Side-chain substitutions in a nanobody against a TUDOR domain-containing protein

The surface that the nanobody covers is formed by several strands and their adjoining loops, where glutamates, arginines and lysines lie among threonines and a few hydrophobic residues. It belongs to the hypervirulence associated protein TUDOR domain-containing protein of Saccharomonospora xinjiangensis, and the sequence shown may be a single domain.

Target sequence: MTEFKKGDRVRWDAGNQSSVGTVEEKITSETRAAGRTVRASEEHPQYLVRSEKTGRTAVHHPDKLHKAD

Starting nanobody (VHH, 122 residues): DVQLVESGGGSVQAGGSLRLSCAASGRTSSIFSMAWFRQAPGKEREFVVAIARSSGVASYADSVKGRFTISVDNAKDTVYLQMNSLKPEDTAVYYCAAELRGYSRDGGFDYWGLGTQVTVSS

Here is the predicted structure of the unmutated complex.
């Protein structure tokens, strides 16, 4: 299972475009992030990321993220 | 509600430096992150940098990496933007923005300042 740390630079796909950004938080419990309720757990963590192009956040499962440096 | 007031803008020659400040007031304990955006005449507003308050993680737009540094003074609810090696392309109105956890529907920023002008002449 791929694991990321806060501050990691990562890449992900959004529609037809590739996005690059920074991991801001590992989410391991139910919480509010990126305008929604995120249902994560220690077993199934999710990651809050911020696009370096738009400054917007999104939450993704680790299998959608790839290291970018 | 949150109010954001920018200061520190001005005119400088290319290669120079400026330091912007953004003081937050009101319901500041709810702020998750603070950011700087900029808008030049005839262009869309663009992201410059954000900092998450709890983690201290900063995210920089590629065009300013290595030249701009964000910092935060949580005791004063103020963020600073140190802008070094300024270029004419950095000329814009710089806006401070704040994001409250759980309020934004699209992961964007909920509160905005009125902006401060930065002008870089060659």
């Amino acid at each position: 299972m791929t694991e990321f740390k806060k501050g990691d630079r990562v890449r992900w796909d959004a529609g037809n475009q590739s996005s690059v950004g920074t991991v801001e938080e590992k989410i391991t419990s139910e919480t509010r992030a990126a305008g929604r309720t995120v249902r994560a757990s220690e077993e199934h963590p999710q990651y809050l990321v911020r696009s370096e192009k738009t400054g917007r956040t999104a939450v993704h499962h680790p299998d959608k993220l790839h290291k970018a440096d | 509600d949150v109010q954001l007031v920018e200061s520190g803008g001005g005119s400088v020659q290319a290669g120079g430096s400026l330091r912007l400040s953004c003081a937050a007031s009101g319901r500041t304990s709810s702020i998750f992150s603070m950011a700087w955006f900029r808008q030049a005449p005839g262009k869309e507003r663009e992201f410059v940098v954000a900092i998450a308050r709890s983690s201290g993680v900063a995210s920089y737009a590629d065009s300013v990496k290595g030249r701009f540094t964000i910092s935060v003074d949580n005791a004063k609810d103020t963020v600073y933007l140190q802008m070094n090696s300024l270029k004419p392309e950095d000329t814009a109105v710089y806006y401070c923005a704040a994001e409250l956890r759980g309020y934004s529907r699209d992961g964007g920023f909920d509160y905005w300042g009125l902006g401060t002008q930065v002008t870089v002449s060659s």

The binder meets this surface with its three complementarity-determining loops (CDR1, CDR2 and CDR3) and part of its framework. Numbering runs sequentially along each chain and follows no antibody scheme. Each candidate is made from the running best and compared with it. All structures and binding effects are computed predictions that only experiment could confirm.

1. Ala52Val enlarges a CDR2 residue that only grazes the target's Glu24. The candidate is predicted to bind more tightly and becomes the running best. Valine packs against Glu24, and the binder's framework Phe47 gains contact with the target's Arg50. The added methyl groups probably fill space beside the nonpolar stem of the glutamate.

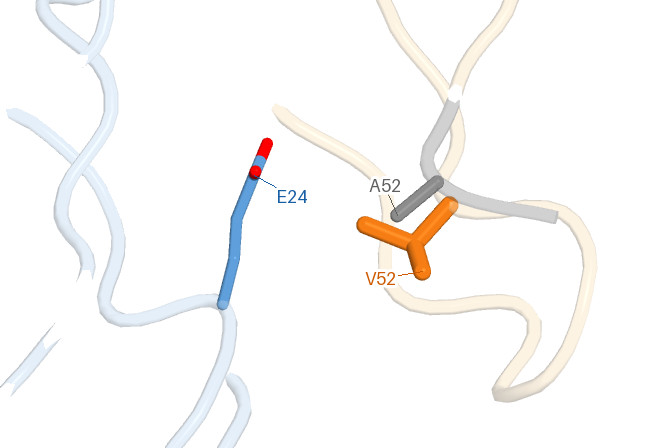
Ala52Val, with the old side chain in gray, the new one in orange and the target's Glu24 in blue. Each close-up shows one of several predicted models, with close polar atoms joined by dashes; the description keeps to bonds found in a majority of the models.

2. Ala50Tyr places an aromatic ring in CDR2 where alanine rests against the target's Arg50. It ranks far worse, and alanine stays. No reliable pose emerges for the complex, so the explanation is tentative: a position already touching the target with a methyl group may have no room for a ring.

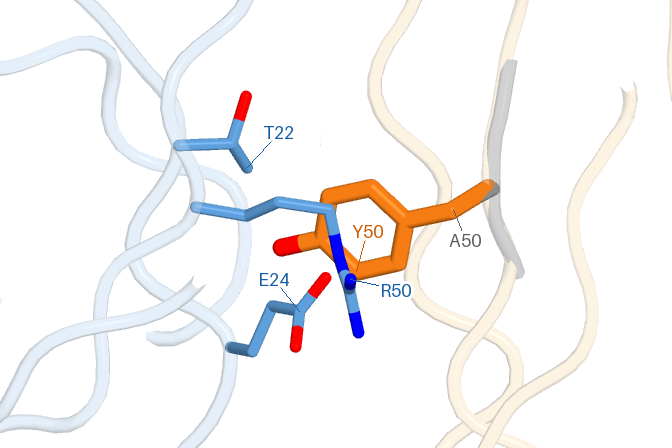
Ala50Tyr laid onto the earlier design's pose, with the target's Thr22, Glu24 and Arg50.

3. Ala58His alters a CDR2 residue in marginal contact with the target's Thr22. This candidate is a poorer predicted binder and is set aside. Histidine makes the same faint contact, while the binder's Phe47 loses its packing against the target's Arg50. The local contacts do not explain the decline.

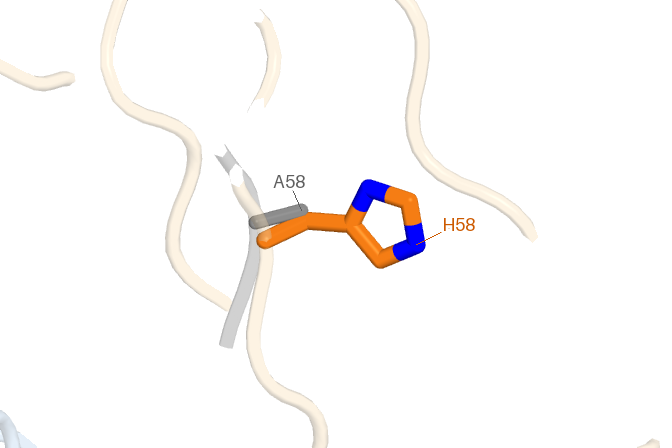
Ala58His, with no target residue near enough to be drawn.

4. Arg105Tyr replaces a CDR3 arginine that only brushes the target's loop residues Ala34 and Gly35. The substitution is predicted to diminish binding greatly and is not kept. The binder cannot be placed with confidence. Arginine's slight contacts do not account for this, although it may matter to the shape or charge of CDR3.

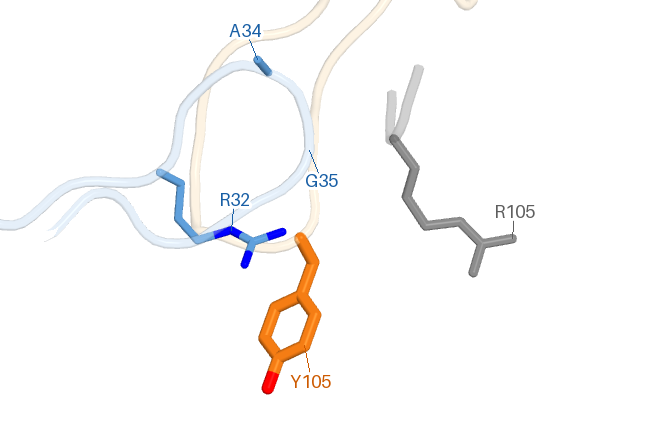
Arg105Tyr superimposed on the earlier pose, beside the target's Arg32, Ala34 and Gly35.

5. Val57Arg brings a long, positive side chain to CDR2, where valine packs against the target's Lys6 and Glu24. The candidate is predicted to bind much more weakly, so valine remains. Its pose is uncertain. Although arginine could in principle pair with Glu24, its length or repulsion from Lys6 may outweigh that attraction.

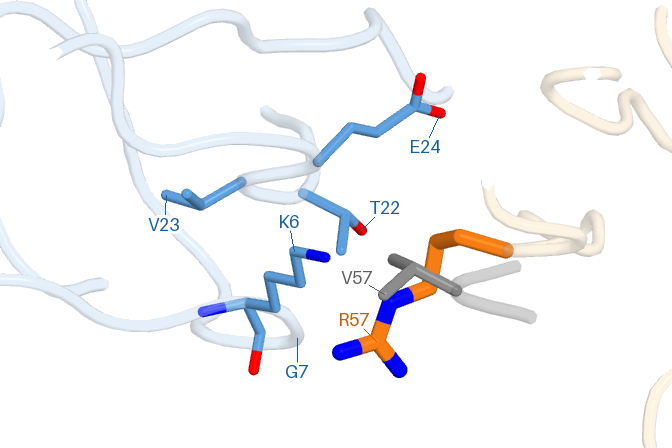
Val57Arg with the target's Lys6, Gly7, Thr22, Val23 and Glu24.

6. Val52Asp exchanges the valine lying against the target's Glu24 for an acid of similar size. It ranks far worse, and Val52 is retained. No dependable structure results, but adjacent carboxylates would be expected to repel. Together, the alanine, valine and aspartate variants suggest a preference for modest nonpolar bulk here.

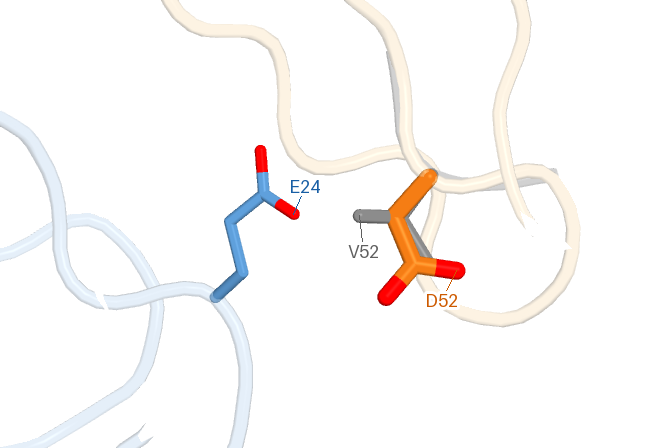
Val52Asp beside the target's Glu24.

7. Arg101Phe/Arg105Gln removes two positive charges from CDR3. Arg101 forms a salt bridge with the target's Glu25 and a hydrogen bond to its Arg32 backbone, whereas Arg105 scarcely reaches the target's Ala34 and Gly35. The result is a much poorer predicted binder, which is discarded. Its contacts cannot be assigned reliably. Losing the salt bridge is a plausible cause, but the two effects cannot be separated.

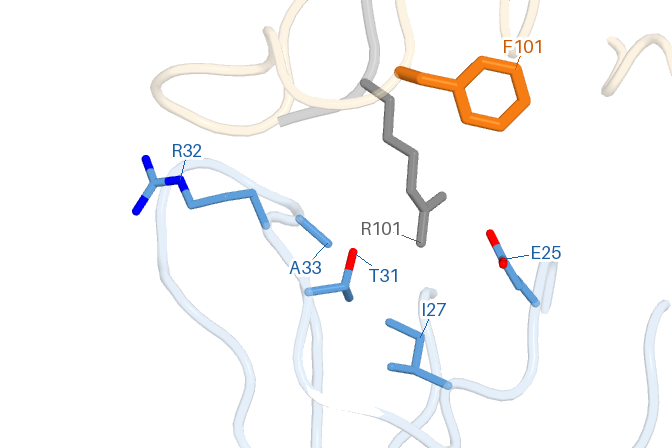
Arg101Phe among the target's Glu25, Ile27, Thr31, Arg32 and Ala33.

8. Ser59Tyr/Ser104Leu enlarges two serines. In CDR2, Ser59 hydrogen-bonds to the target's Glu24 and lies against its Arg50; in CDR3, Ser104 shares a backbone hydrogen bond with the target's Gly35. The pair is predicted to diminish binding sharply, and both serines stay. No confident placement is found. Either larger side chain might crowd the interface, and neither can be singled out.

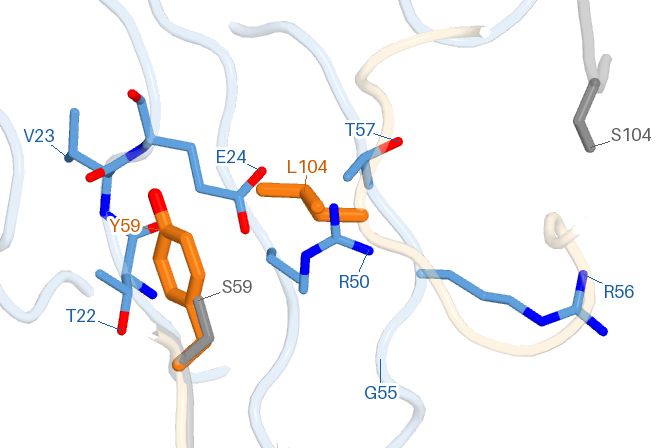
Ser59Tyr/Ser104Leu laid onto the earlier pose, with target residues including Thr22, Glu24, Arg50 and Thr57.

9. Gly102Ala adds a methyl group to a CDR3 residue whose backbone hydrogen-bonds to the target's Arg32. The candidate ranks worse and is dropped. Alanine lacks that bond and only skims the target's Glu25 and Leu48, while the backbone bond between the binder's Gly107 and the target's Thr57 also disappears. Glycine probably permits a loop conformation that supports both bonds.

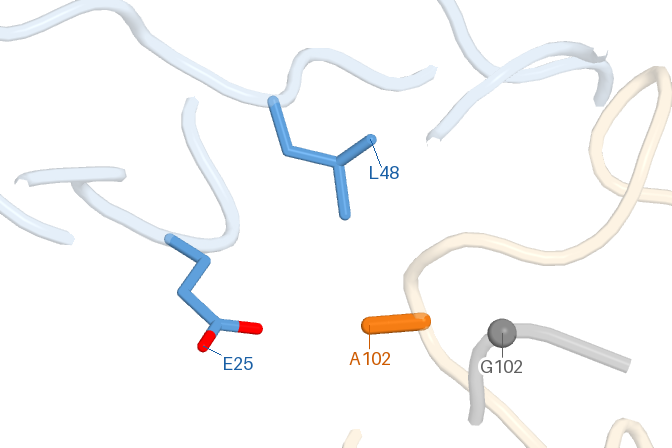
Gly102Ala with the target's Glu25 and Leu48, the old binder laid onto the new pose.

10. Val57Met substitutes a longer, flexible nonpolar residue for the valine against the target's Lys6 and Glu24. Predicted binding is much weaker, and the running best is unchanged. Methionine keeps both contacts and also reaches the target's Gly7, so the contacts do not explain the loss. Since arginine also fares badly, a short, branched side chain may suit this part of CDR2.

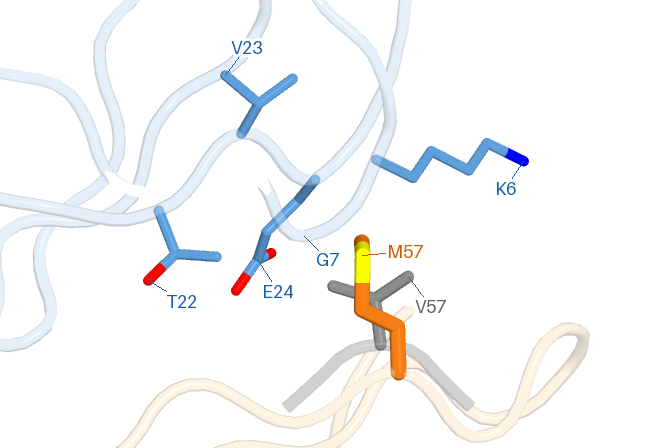
Val57Met near the target's Lys6, Gly7, Thr22, Val23 and Glu24.

11. Phe32Tyr adds a hydroxyl to the CDR1 ring that rests on the target's Leu48. This is predicted to boost binding, and the candidate becomes the running best, carrying Val52 with it. Tyrosine retains the Leu48 contact and both packs against and hydrogen-bonds to the target's Glu24, although the binder's Phe47 loses its packing with the target's Arg50. The gain probably comes from offering the carboxylate a donor while preserving the aromatic contact.

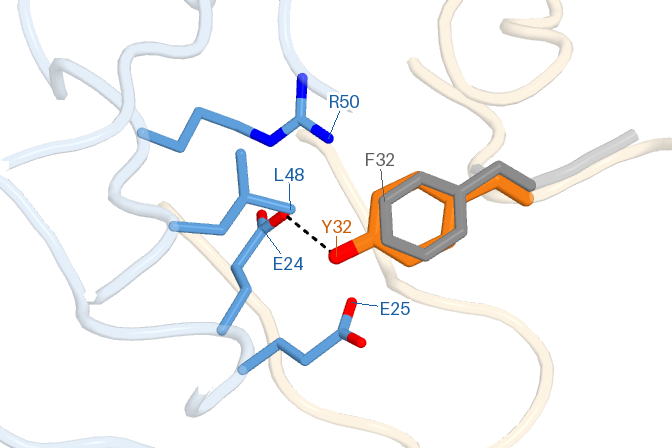
Phe32Tyr with the target's Glu24, Glu25, Leu48 and Arg50.

12. Arg101Gln neutralizes the CDR3 residue that forms a salt bridge with the target's Glu25. The candidate ranks far worse, so arginine is kept. The model gives no trustworthy pose. Because this substitution is made alone, it supports the inference that arginine's charge and reach matter here, and that a shorter neutral amide cannot replace them.

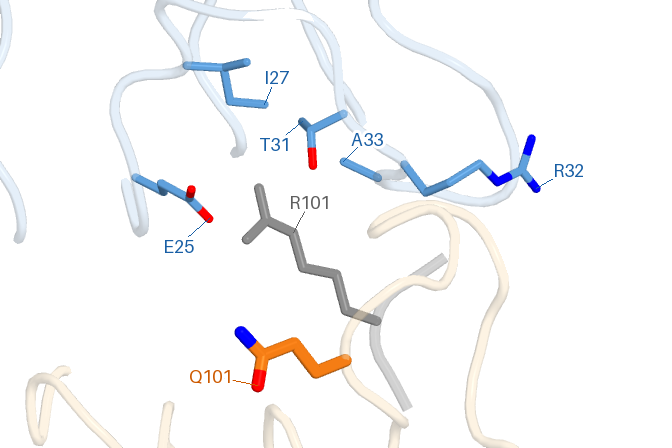
Arg101Gln superimposed on the earlier pose, with the target's Glu25, Ile27, Thr31, Arg32 and Ala33.

13. Ser33Arg replaces a small CDR1 residue that hydrogen-bonds to the target's Arg50. A much poorer predicted binder results, and it is not carried forward. Its arrangement on the target is unresolved. Arginine would plausibly crowd this site while bringing its own positive charge close to that of Arg50.

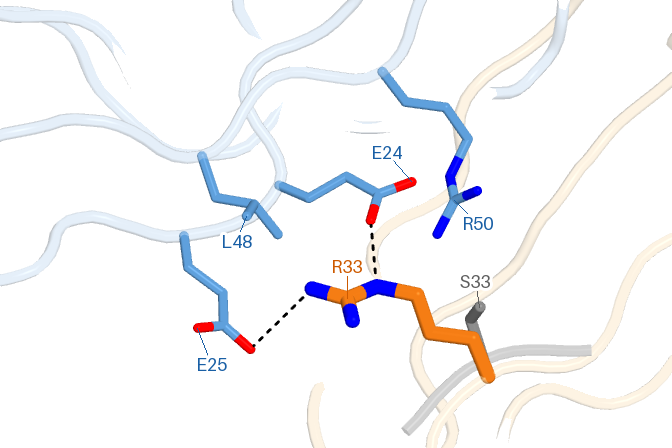
Ser33Arg with the target's Glu24, Glu25, Leu48 and Arg50.

14. Ser33Asn puts a neutral amide in place of the same hydroxyl partner of the target's Arg50. The candidate is predicted to bind far more weakly, leaving serine in place. Asparagine hydrogen-bonds to the target's Glu24 instead, and the binder's Phe47 loses contact with the target's Lys53. Charge alone cannot explain both results at this position, which suggest that serine's small size and bond to Arg50 matter.

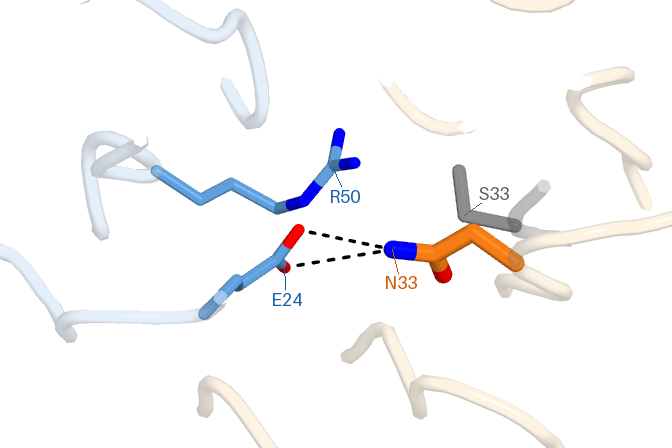
Ser33Asn alongside the target's Glu24 and Arg50.

15. Ser59Gly removes a CDR2 side chain that, in the running best, lies against the target's Arg50. The candidate ranks about the same, and serine is retained. Glycine only grazes the target's Thr22. The binder's Phe47 gains the target's Arg50 but loses its Lys53, and the binder's Ser104 loses its backbone bond to the target's Gly35. These shifts may offset one another, or the serine may simply contribute little.

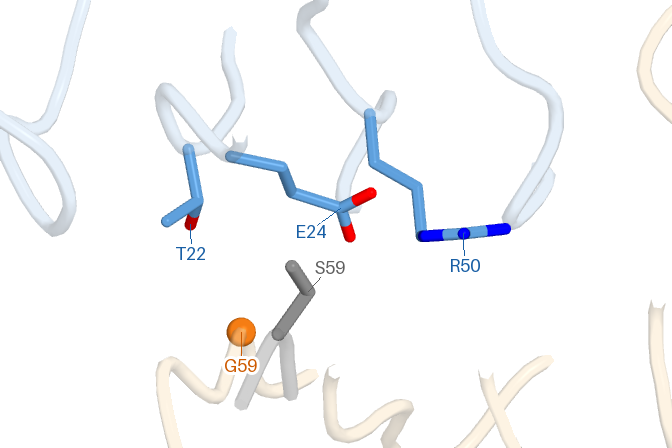
Ser59Gly with the target's Thr22, Glu24 and Arg50.

16. Glu99Gln/Phe109Tyr alters two CDR3 residues: Glu99 forms a salt bridge with the target's Arg50, and Phe109 lightly touches the target's Arg50 and Gly55. The candidate is predicted to bind more tightly and becomes the running best. Gln99 hydrogen-bonds to the target's Arg50 and Thr57, while Tyr109 bonds to Arg50 and the Gly55 backbone and packs against Gly55. Elsewhere, the binder's Arg101 gains packing with the target's Ala33 and a backbone bond with its Ala34. The binder's Ser59 trades contact with Arg50 for a hydrogen bond to the target's Thr22, and its Val57 loses packing with the target's Glu24. The wider hydrogen-bond network may outweigh the lost salt bridge, but neither substitution can be credited alone.

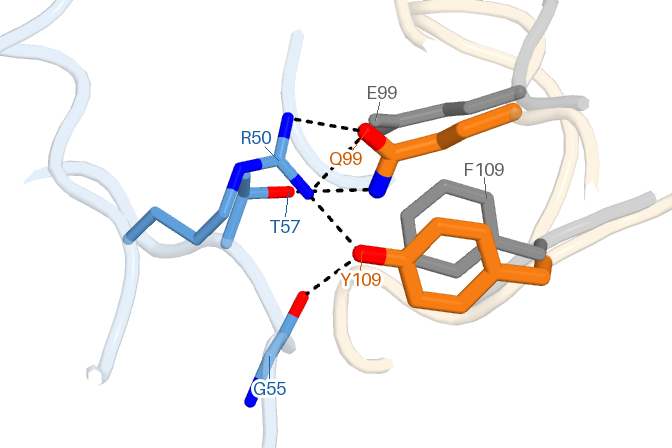
Glu99Gln/Phe109Tyr with the target's Arg50, Gly55 and Thr57.

The best design overall carries Phe32Tyr/Ala52Val/Glu99Gln/Phe109Tyr. It ranks far better than the starting nanobody, and its interface is predicted with confidence.

Final sequence: DVQLVESGGGSVQAGGSLRLSCAASGRTSSIYSMAWFRQAPGKEREFVVAIVRSSGVASYADSVKGRFTISVDNAKDTVYLQMNSLKPEDTAVYYCAAQLRGYSRDGGYDYWGLGTQVTVSS

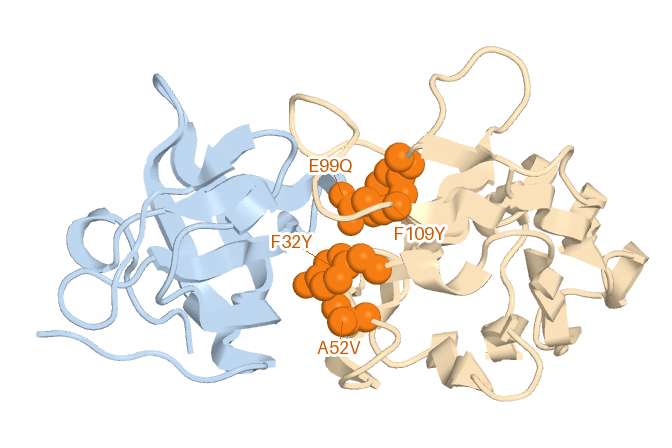
The whole final complex, with the target in pale blue, the binder in pale orange and side chains that differ from the start as orange spheres.

The predictions favor a binder organized around the target's Glu24, Glu25 and Arg50. Glu24 is best served by a compact nonpolar residue at binder position 52 and a tyrosine at 32, whose ring also covers the target's Leu48. Glu25 favors an arginine at 101. Around Arg50, the preferred binder residues are small at 33 and 50 (serine and alanine), with neutral hydrogen-bonding partners at 99 and 109, tested only as a pair. The CDR3 backbone bonds to the target's Arg32, Ala34, Gly35, Arg56 and Thr57, and the framework's Phe47, never varied, covers the target's Glu52 to Gly55.

The predictions also favor keeping the binder's Val57, Ala58, Gly102 and Arg105, even where direct contact is slight. They disfavor an acid at 52, a large ring at 50, longer side chains at 33 or 57, and loss of the charge at 101. On this surface they reward modest substitutions that preserve the existing fit while adding close packing or hydrogen bonds.